# Fitting an antibody to a stress-response barrel protein

How does an antibody grip a surface where positive charges, negative charges and greasy side chains sit side by side? Covering a hydrophobic patch is usually favorable, but a charge pulled away from water needs a new partner. That is the problem posed by this site on a stress-response A/B barrel domain-containing protein from Mycobacteriales.

Target sequence: MPVIHVVTFTFAPDVADEVMADLGAALDDFAPRTGAIRYYHGPDIGVRDGNAHYAVTAVFEGRNAFLDYISDPEHLRLIRDKVAPHLQSRSAVQFDVAPDGFNSPRDAAVFGSAR

Starting antibody variable domains: VH: EVKLEESGGGLVQPGGSMKLSCAASGFNFSFNWMDWVRQSPEKGLEWVAEILDKAYDYAIHYAESVKGRFTVSRDDSKSSVYLQMNSLRAEDTGIYYCSGRGMTYWGQGTLVTVSA VL: QVVLTQSPGIMSASPGEKVTITCSASSSVKDMYWFQQKPGTSPKLWIYSTSFLASGVPARFRGSGSGTSYSLTISRMEAEDAATYYCQQYQNGRVTFGGGTKLEIK

Predicted structure:
């Protein structure tokens, strides 16, 4: 059963744009080795006040693929090097999704056919 | 305003035990990975152990030199990290620091002396 | 585990001299951290992620390198820069430090 992982990071208020760009580059480099089916990340787009600064959203084949990701030494190094020095808080959730468990046909088209 | 304060150091005989504590304030302790690092004139800075946060199941890593003898733990409700040291040896002598936020934050250290 | 070898172990520099401290890793690492320590004080994070200066670090400091070879450079030595400098890396759940470089003012 696929697992969706969502995490948000809130950084120190004066975090520099180059810090978030460096994090994004590191996540892009790591993405092919995450074991994820889909791996998205990026800074908040800034249209609402009070949001977190940065997010990662990923889809794994199942719980074991996510658990391998969270314990991966390269993942841990990236978090320690690129996230930990700037982190004020984080919020995360993982939830199960049936292979065709979209709440609408539109979600299935977006999720399942990215080419 | 960020403060890490180590305590519990002192003189102990070889083979003895000691527990160190580190109290943290001024940052979100429960989201931080915490480390113990020791320092001696002979070896300089030497990493001892790391304990991750709840999101990583409080996973623990030890330096090989202390594995099986030292136990790190944390209590997020008290913003505290602990180091239980057993079977102490002379080479464990040094200043013990706790550190957080990717080693951005350091305490002042507590001295451990293992001597007959 | 990754062994970090710093060179030199001790050095002296006159005010205004360029200083270079090196850190060699026994295998390739992704990033290097540098710490400054003065006698009787705790270590301070000085450079993180190879080239970013920690808060309050003077602009005369620079970090650089990749793979197995990293360096800390001071463009113009000042008396307050006299300290011991340690490199540090984190990989495979393990932290290792270099042996330190003691930098003295002439």

Numbering runs sequentially along each chain and follows no antibody scheme. A script chooses the replacements, and each mutant is built on the running best and compared with it. Every structure here, and every gain, loss or tie, is computed rather than measured.

## The target's strand and neighboring helix

Q: Heavy-chain F31, in CDR-H1, rests against target S89 and R90. Quick sanity check on F31Y: gain, loss, or wash?

A: A predicted wash, so the starting design stays. Tyrosine covers the same residues, and its hydroxyl appears to add nothing.

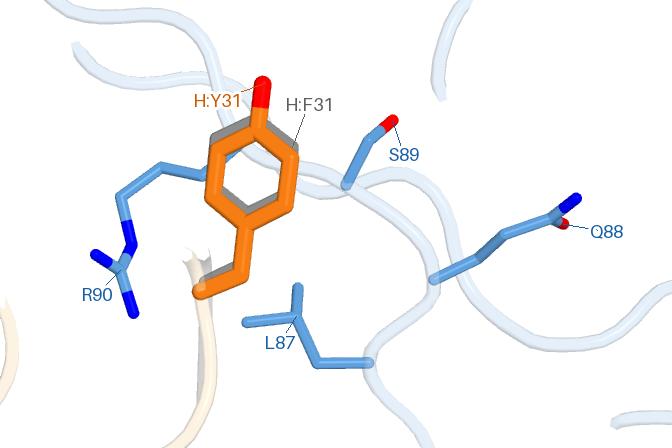
Heavy-chain F31Y, with the old side chain in gray, the new one in orange, and target L87, Q88, S89 and R90 in blue. Each close-up shows one of several predicted models, with close polar atoms joined by dashes; a bond that most other predictions lack is treated as absent in the text.

Q: Light-chain S49, in CDR-L2, hydrogen-bonds to the backbone of target D81, while light-chain Y90, in CDR-L3, lies against target R77 and R80. Is it true that S49M/Y90A would impair recognition?

A: True, predicted recognition suffers badly. The complex cannot be modelled reliably, so the new contacts are unknown, and either replacement could be responsible.

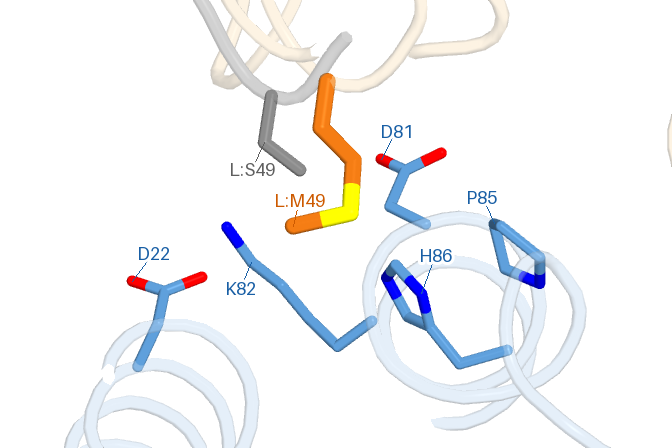
Light-chain S49M, shown with target D22, D81, K82, P85 and H86.

Q: Heavy-chain F31 contacts target S89 and R90, while light-chain G93, in CDR-L3, has no consistent partner. Would heavy-chain F31D/light-chain G93M outcompete the running best?

A: Yes, it is predicted to, and both replacements carry forward. The aspartate hydrogen-bonds to the backbone of target R90, and the methionine settles against target L76. Either contact might help, and this mutant alone cannot separate them.

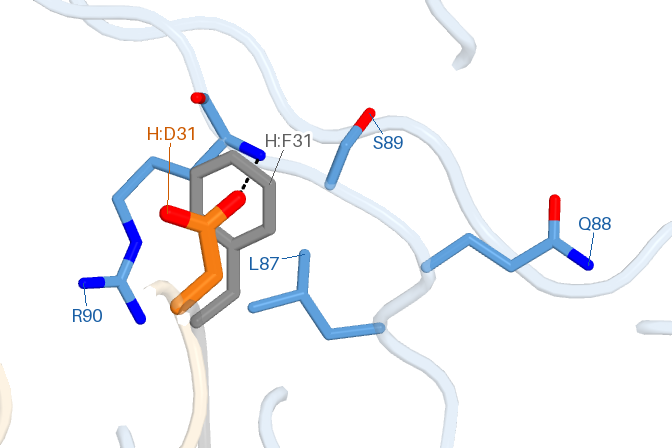
Heavy-chain F31D beside target L87, Q88, S89 and R90.

Q: Heavy-chain D31 now holds the backbone of target R90. Does D31R gain or lose affinity?

A: It loses a great deal of predicted affinity. The arginine only grazes target R90, and three other heavy-chain residues let go: N28 of target Q88, L52 of target L76, and D53 of its salt bridge to target R90. Repulsion between the arginines plausibly disturbs this whole edge.

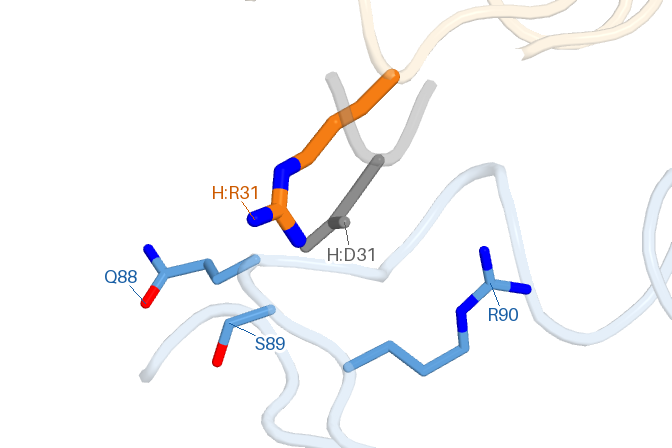
Heavy-chain D31R beside target Q88, S89 and R90.

## Around target R80, D81 and the following loop

Q: Light-chain Y33, in CDR-L1, leans on target D81 and hydrogen-bonds to the target backbone at R80 and D81. What is the expected binding outcome of Y33G?

A: Probably unchanged binding, so tyrosine stays. Glycine makes no lasting contact, but light-chain Y48 now reaches target P85, which may offset the loss.

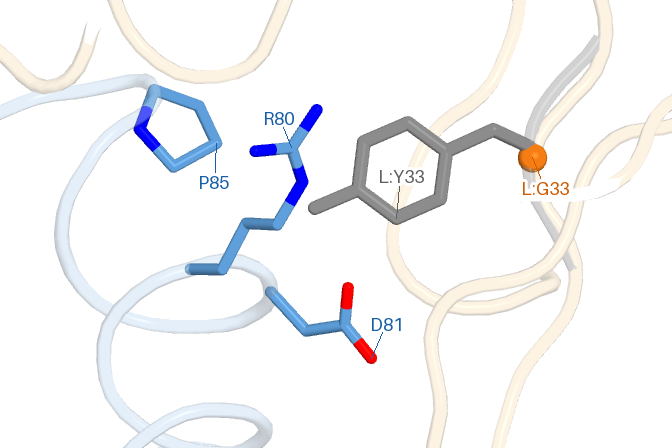
Light-chain Y33G with target R80, D81 and P85.

Q: In CDR-H3, heavy-chain R101 lies against target P85 and H86 and hydrogen-bonds to the backbone from P85 to L87. Heavy-chain T104 brushes target P85. Is R101L/T104A an upgrade?

A: No, more of a predicted sidegrade, and it is not kept. Leucine only skims target A84, P85 and L87, and alanine has no stable contact. Perhaps the arginine's hydrogen bonds are worth little more than those water would supply.

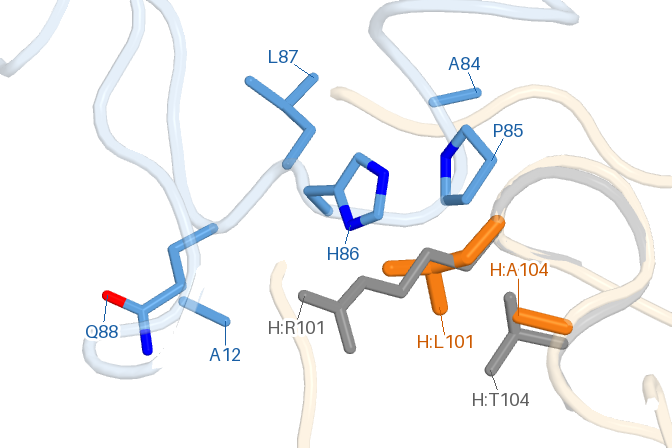
Heavy-chain R101L/T104A with target A84, P85, H86 and L87.

Q: Heavy-chain D35, in CDR-H1, forms a salt bridge with target R80. Light-chain F52, in CDR-L2, covers target E18, V19 and D22. Is heavy-chain D35V/light-chain F52R a gain, loss, or wash?

A: A large predicted loss. Valine abandons target R80, while the new arginine touches target E18 and pairs with target D22. Other light-chain contacts shift, with Q91 leaving target R77. Depriving target R80 of a countercharge is a likely cause, though losing the aromatic ring may also matter.

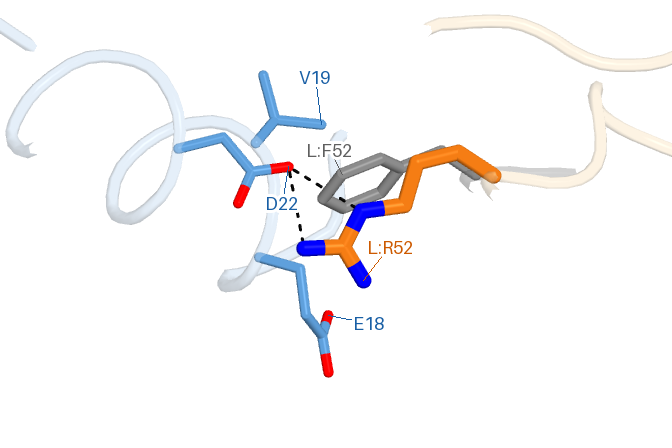
Light-chain F52R with target E18, V19 and D22.

## The first and second heavy-chain loops

Q: Heavy-chain Y56, in CDR-H2, nestles among target I70, H75 and L76 and hydrogen-bonds to that histidine. Is it true that Y56F would impair recognition?

A: Not true; predicted recognition holds steady, and the running best stands. Phenylalanine keeps those neighbors and adds target I79, suggesting that the ring matters more than the hydroxyl.

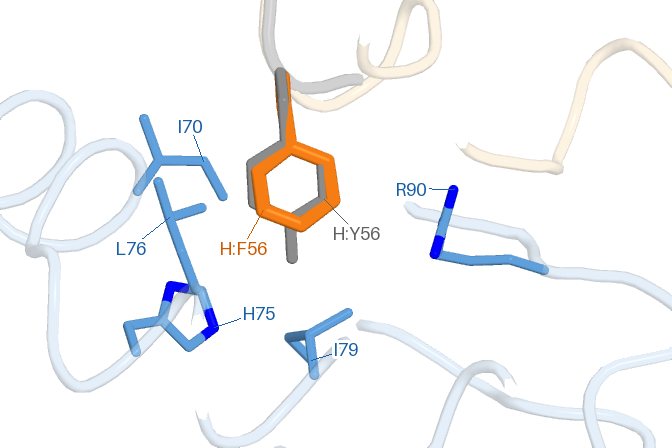
Heavy-chain Y56F with target I70, H75, L76 and I79.

Q: Heavy-chain N28, in CDR-H1, hydrogen-bonds to the backbone of target Q88. Would N28L outcompete the running best?

A: Plausibly not; they are modelled as evenly matched, and asparagine stays. Leucine trades the hydrogen bond for contact with target S89, apparently a fair exchange.

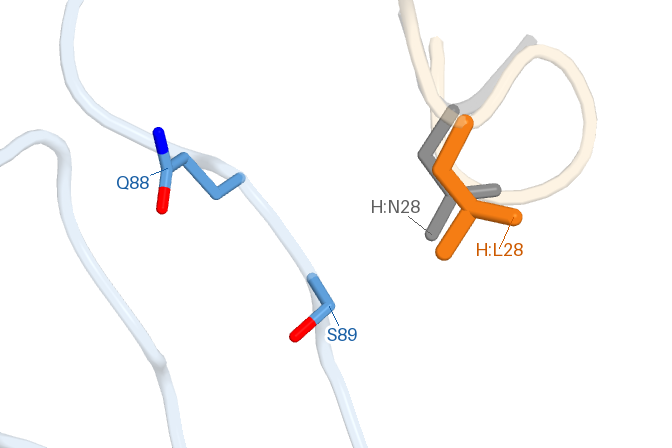
Heavy-chain N28L beside target Q88 and S89.

Q: Heavy-chain D31 hydrogen-bonds to the backbone of target R90. Does restoring the original residue with D31F gain or lose affinity?

A: Neither; predicted affinity is about the same, and aspartate stays. The ring returns to target S89 and R90, while heavy-chain D53 loses its salt bridge to the latter. This mutant differs from the start only by light-chain G93M, so the methionine probably accounts for the earlier gain.

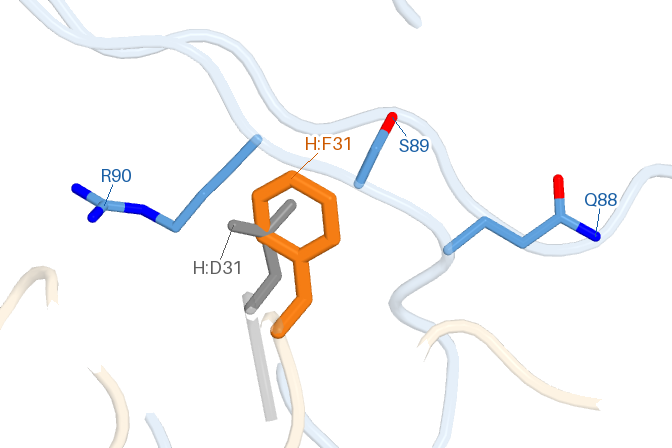
Heavy-chain D31F beside target Q88, S89 and R90.

Q: Heavy-chain K54, in CDR-H2, has no regular contact with the target. What is the expected outcome of K54S?

A: Binding is expected to be unchanged, and lysine stays. Serine does not engage the target either, which likely explains the tie.

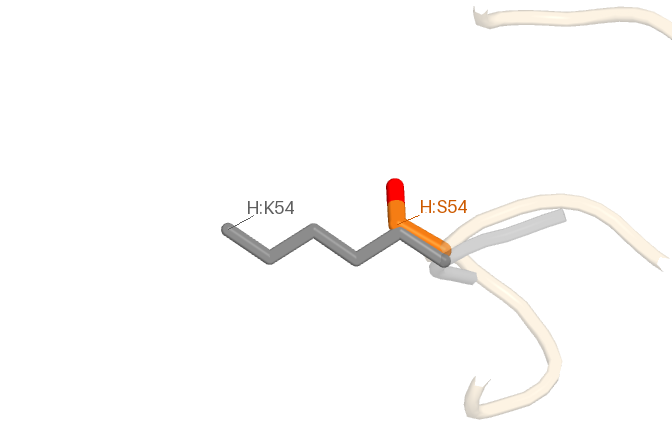
Heavy-chain K54S, with no target residue near enough to draw.

## The third loops and the helix they face

Q: In CDR-L3, light-chain Y90 lies against target R77 and R80, and light-chain N92 just reaches target P73. Is Y90V/N92G an upgrade?

A: No, a predicted downgrade. Valine keeps target R80 but loses R77, which the glycine only brushes, and some other contacts shift. The smaller side chain probably covers the arginines less well, although glycine could also loosen the loop.

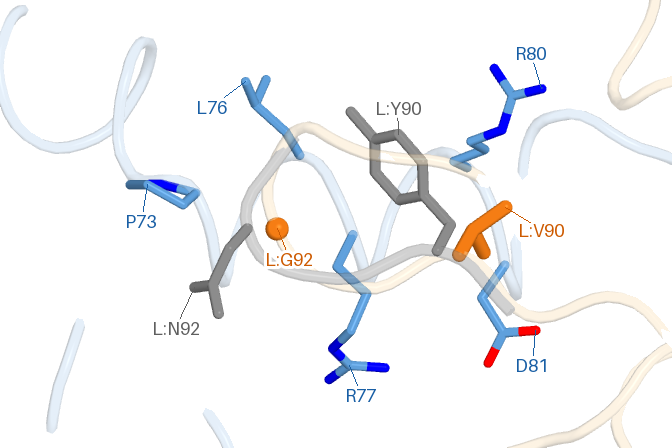
Light-chain Y90V/N92G with target P73, L76, R77, R80 and D81.

Q: Light-chain M93 sits against target L76. Quick check on M93R: gain, loss, or wash?

A: A computed wash, so methionine stays. Arginine still covers target L76, adds target P73 and hydrogen-bonds to the backbone of target S71. Its long hydrocarbon stem may stand in for methionine.

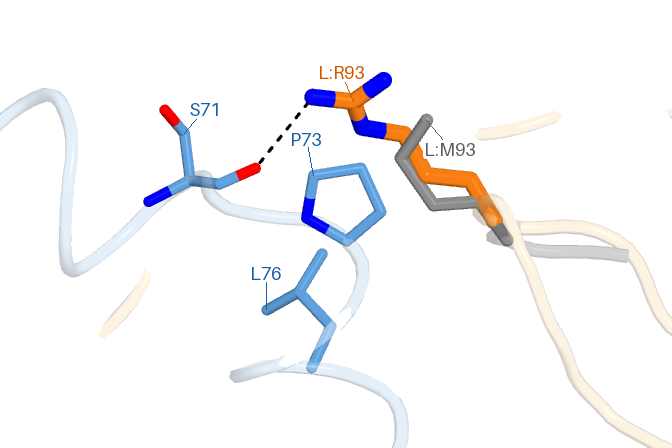
Light-chain M93R with target S71, P73 and L76.

Q: Light-chain V95, in CDR-L3, makes only glancing contact with target R80. Is it true that V95L would impair recognition?

A: Not true; predicted recognition improves, and this becomes the running best. Leucine still only grazes target R80, while heavy-chain T104 now rests on target P85. The contacts do not clearly explain the gain.

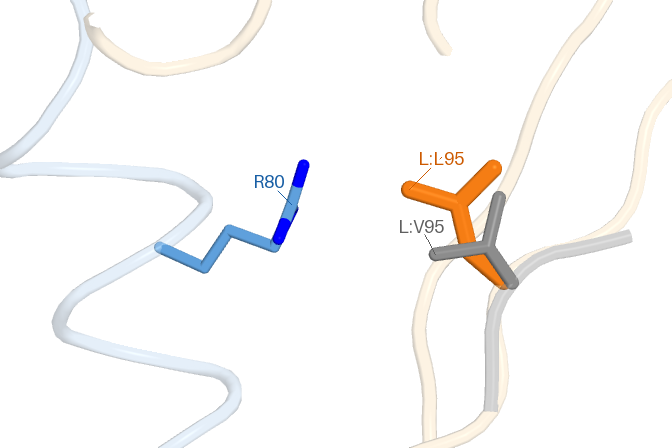
Light-chain V95L beside target R80.

Q: Heavy-chain D31 holds the backbone of target R90, and light-chain Y90 covers target R77 and R80. Would heavy-chain D31H/light-chain Y90R outcompete the running best?

A: No, it is predicted to lose by a wide margin. Histidine preserves the backbone bond, but the arginine contacts target R80 and D81, leaving R77. Heavy-chain D35 loses its bridge to target R80, and light-chain S49 its bond to target D81. Extra positive charge beside target R80 is a reasonable suspect, though histidine cannot be cleared.

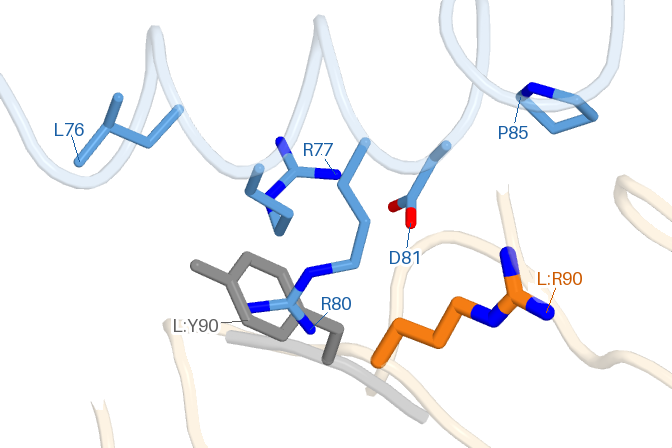
Light-chain Y90R with target L76, R77, R80, D81 and P85.

Q: Light-chain Y90 presents an uncharged ring to target R77 and R80. Does Y90D gain or lose affinity?

A: Predicted affinity falls sharply. Aspartate touches both arginines and even forms a salt bridge with target R80, but it sits near the negative target D81, and heavy-chain D35 loses its own bridge. The new charge seems to displace an existing pairing while adding repulsion and giving up the ring.

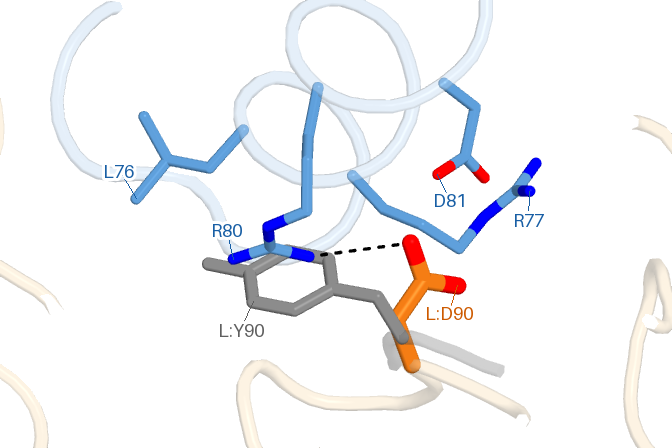
Light-chain Y90D with target L76, R77, R80 and D81.

Q: Heavy-chain G102, in CDR-H3, lightly touches target A84 and P85. What is the expected outcome of G102R?

A: Binding is expected to be greatly diminished. No dependable model of the complex emerges, so contacts cannot explain why. There may be no room for arginine, or the loop may need glycine's flexibility.

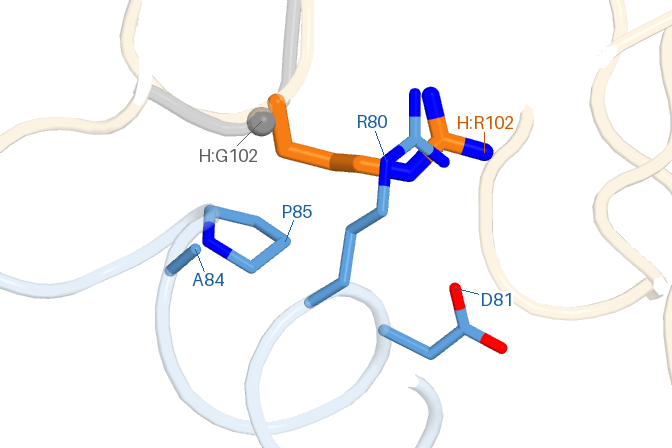
Heavy-chain G102R, shown with target R80, D81, A84 and P85.

## The whole interface

The overall best design carries heavy-chain F31D and light-chain G93M/V95L. It is predicted to bind far better than the start, with a confidently modelled interface.

Final sequence: VH: EVKLEESGGGLVQPGGSMKLSCAASGFNFSDNWMDWVRQSPEKGLEWVAEILDKAYDYAIHYAESVKGRFTVSRDDSKSSVYLQMNSLRAEDTGIYYCSGRGMTYWGQGTLVTVSA VL: QVVLTQSPGIMSASPGEKVTITCSASSSVKDMYWFQQKPGTSPKLWIYSTSFLASGVPARFRGSGSGTSYSLTISRMEAEDAATYYCQQYQNMRLTFGGGTKLEIK

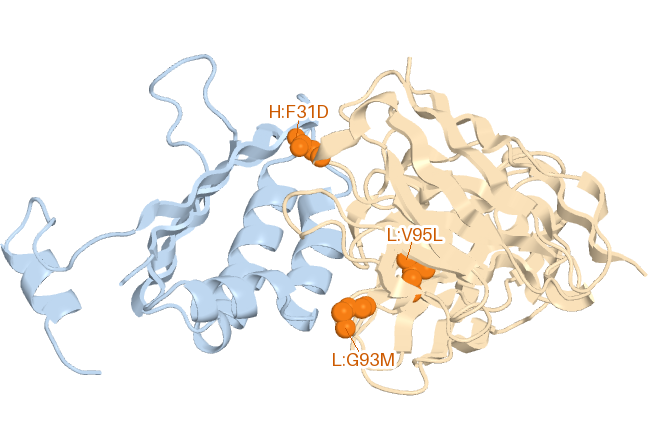
The final complex, with the target in pale blue, the antibody in pale orange, and side chains that differ from the start as orange spheres.

The predictions favor a binder organized around target R80, with acidic partners at heavy-chain D35 and E50 and aromatic cover from heavy-chain W33 and light-chain Y90. Every mutant that replaces that tyrosine or breaks the heavy-chain D35 bridge fares worse, although most carry a second replacement. The case for heavy-chain W33 and E50 rests on modelled contacts alone.

They also favor a long side chain at light-chain 93 to reach target L76, and leucine over valine at light-chain 95. Either tyrosine or phenylalanine serves at heavy-chain 56. Heavy-chain 28, 54, 101 and 104 and light-chain 33 tolerate the replacements tried, and heavy-chain 31 accepts an aromatic ring like phenylalanine's or an aspartate.

The predictions argue against arginine at heavy-chain 31 or 102, and against trading light-chain Y90 for a small or charged residue. On this mixed surface, an added salt bridge has to be weighed against the nearby like charges and the pairings it may displace.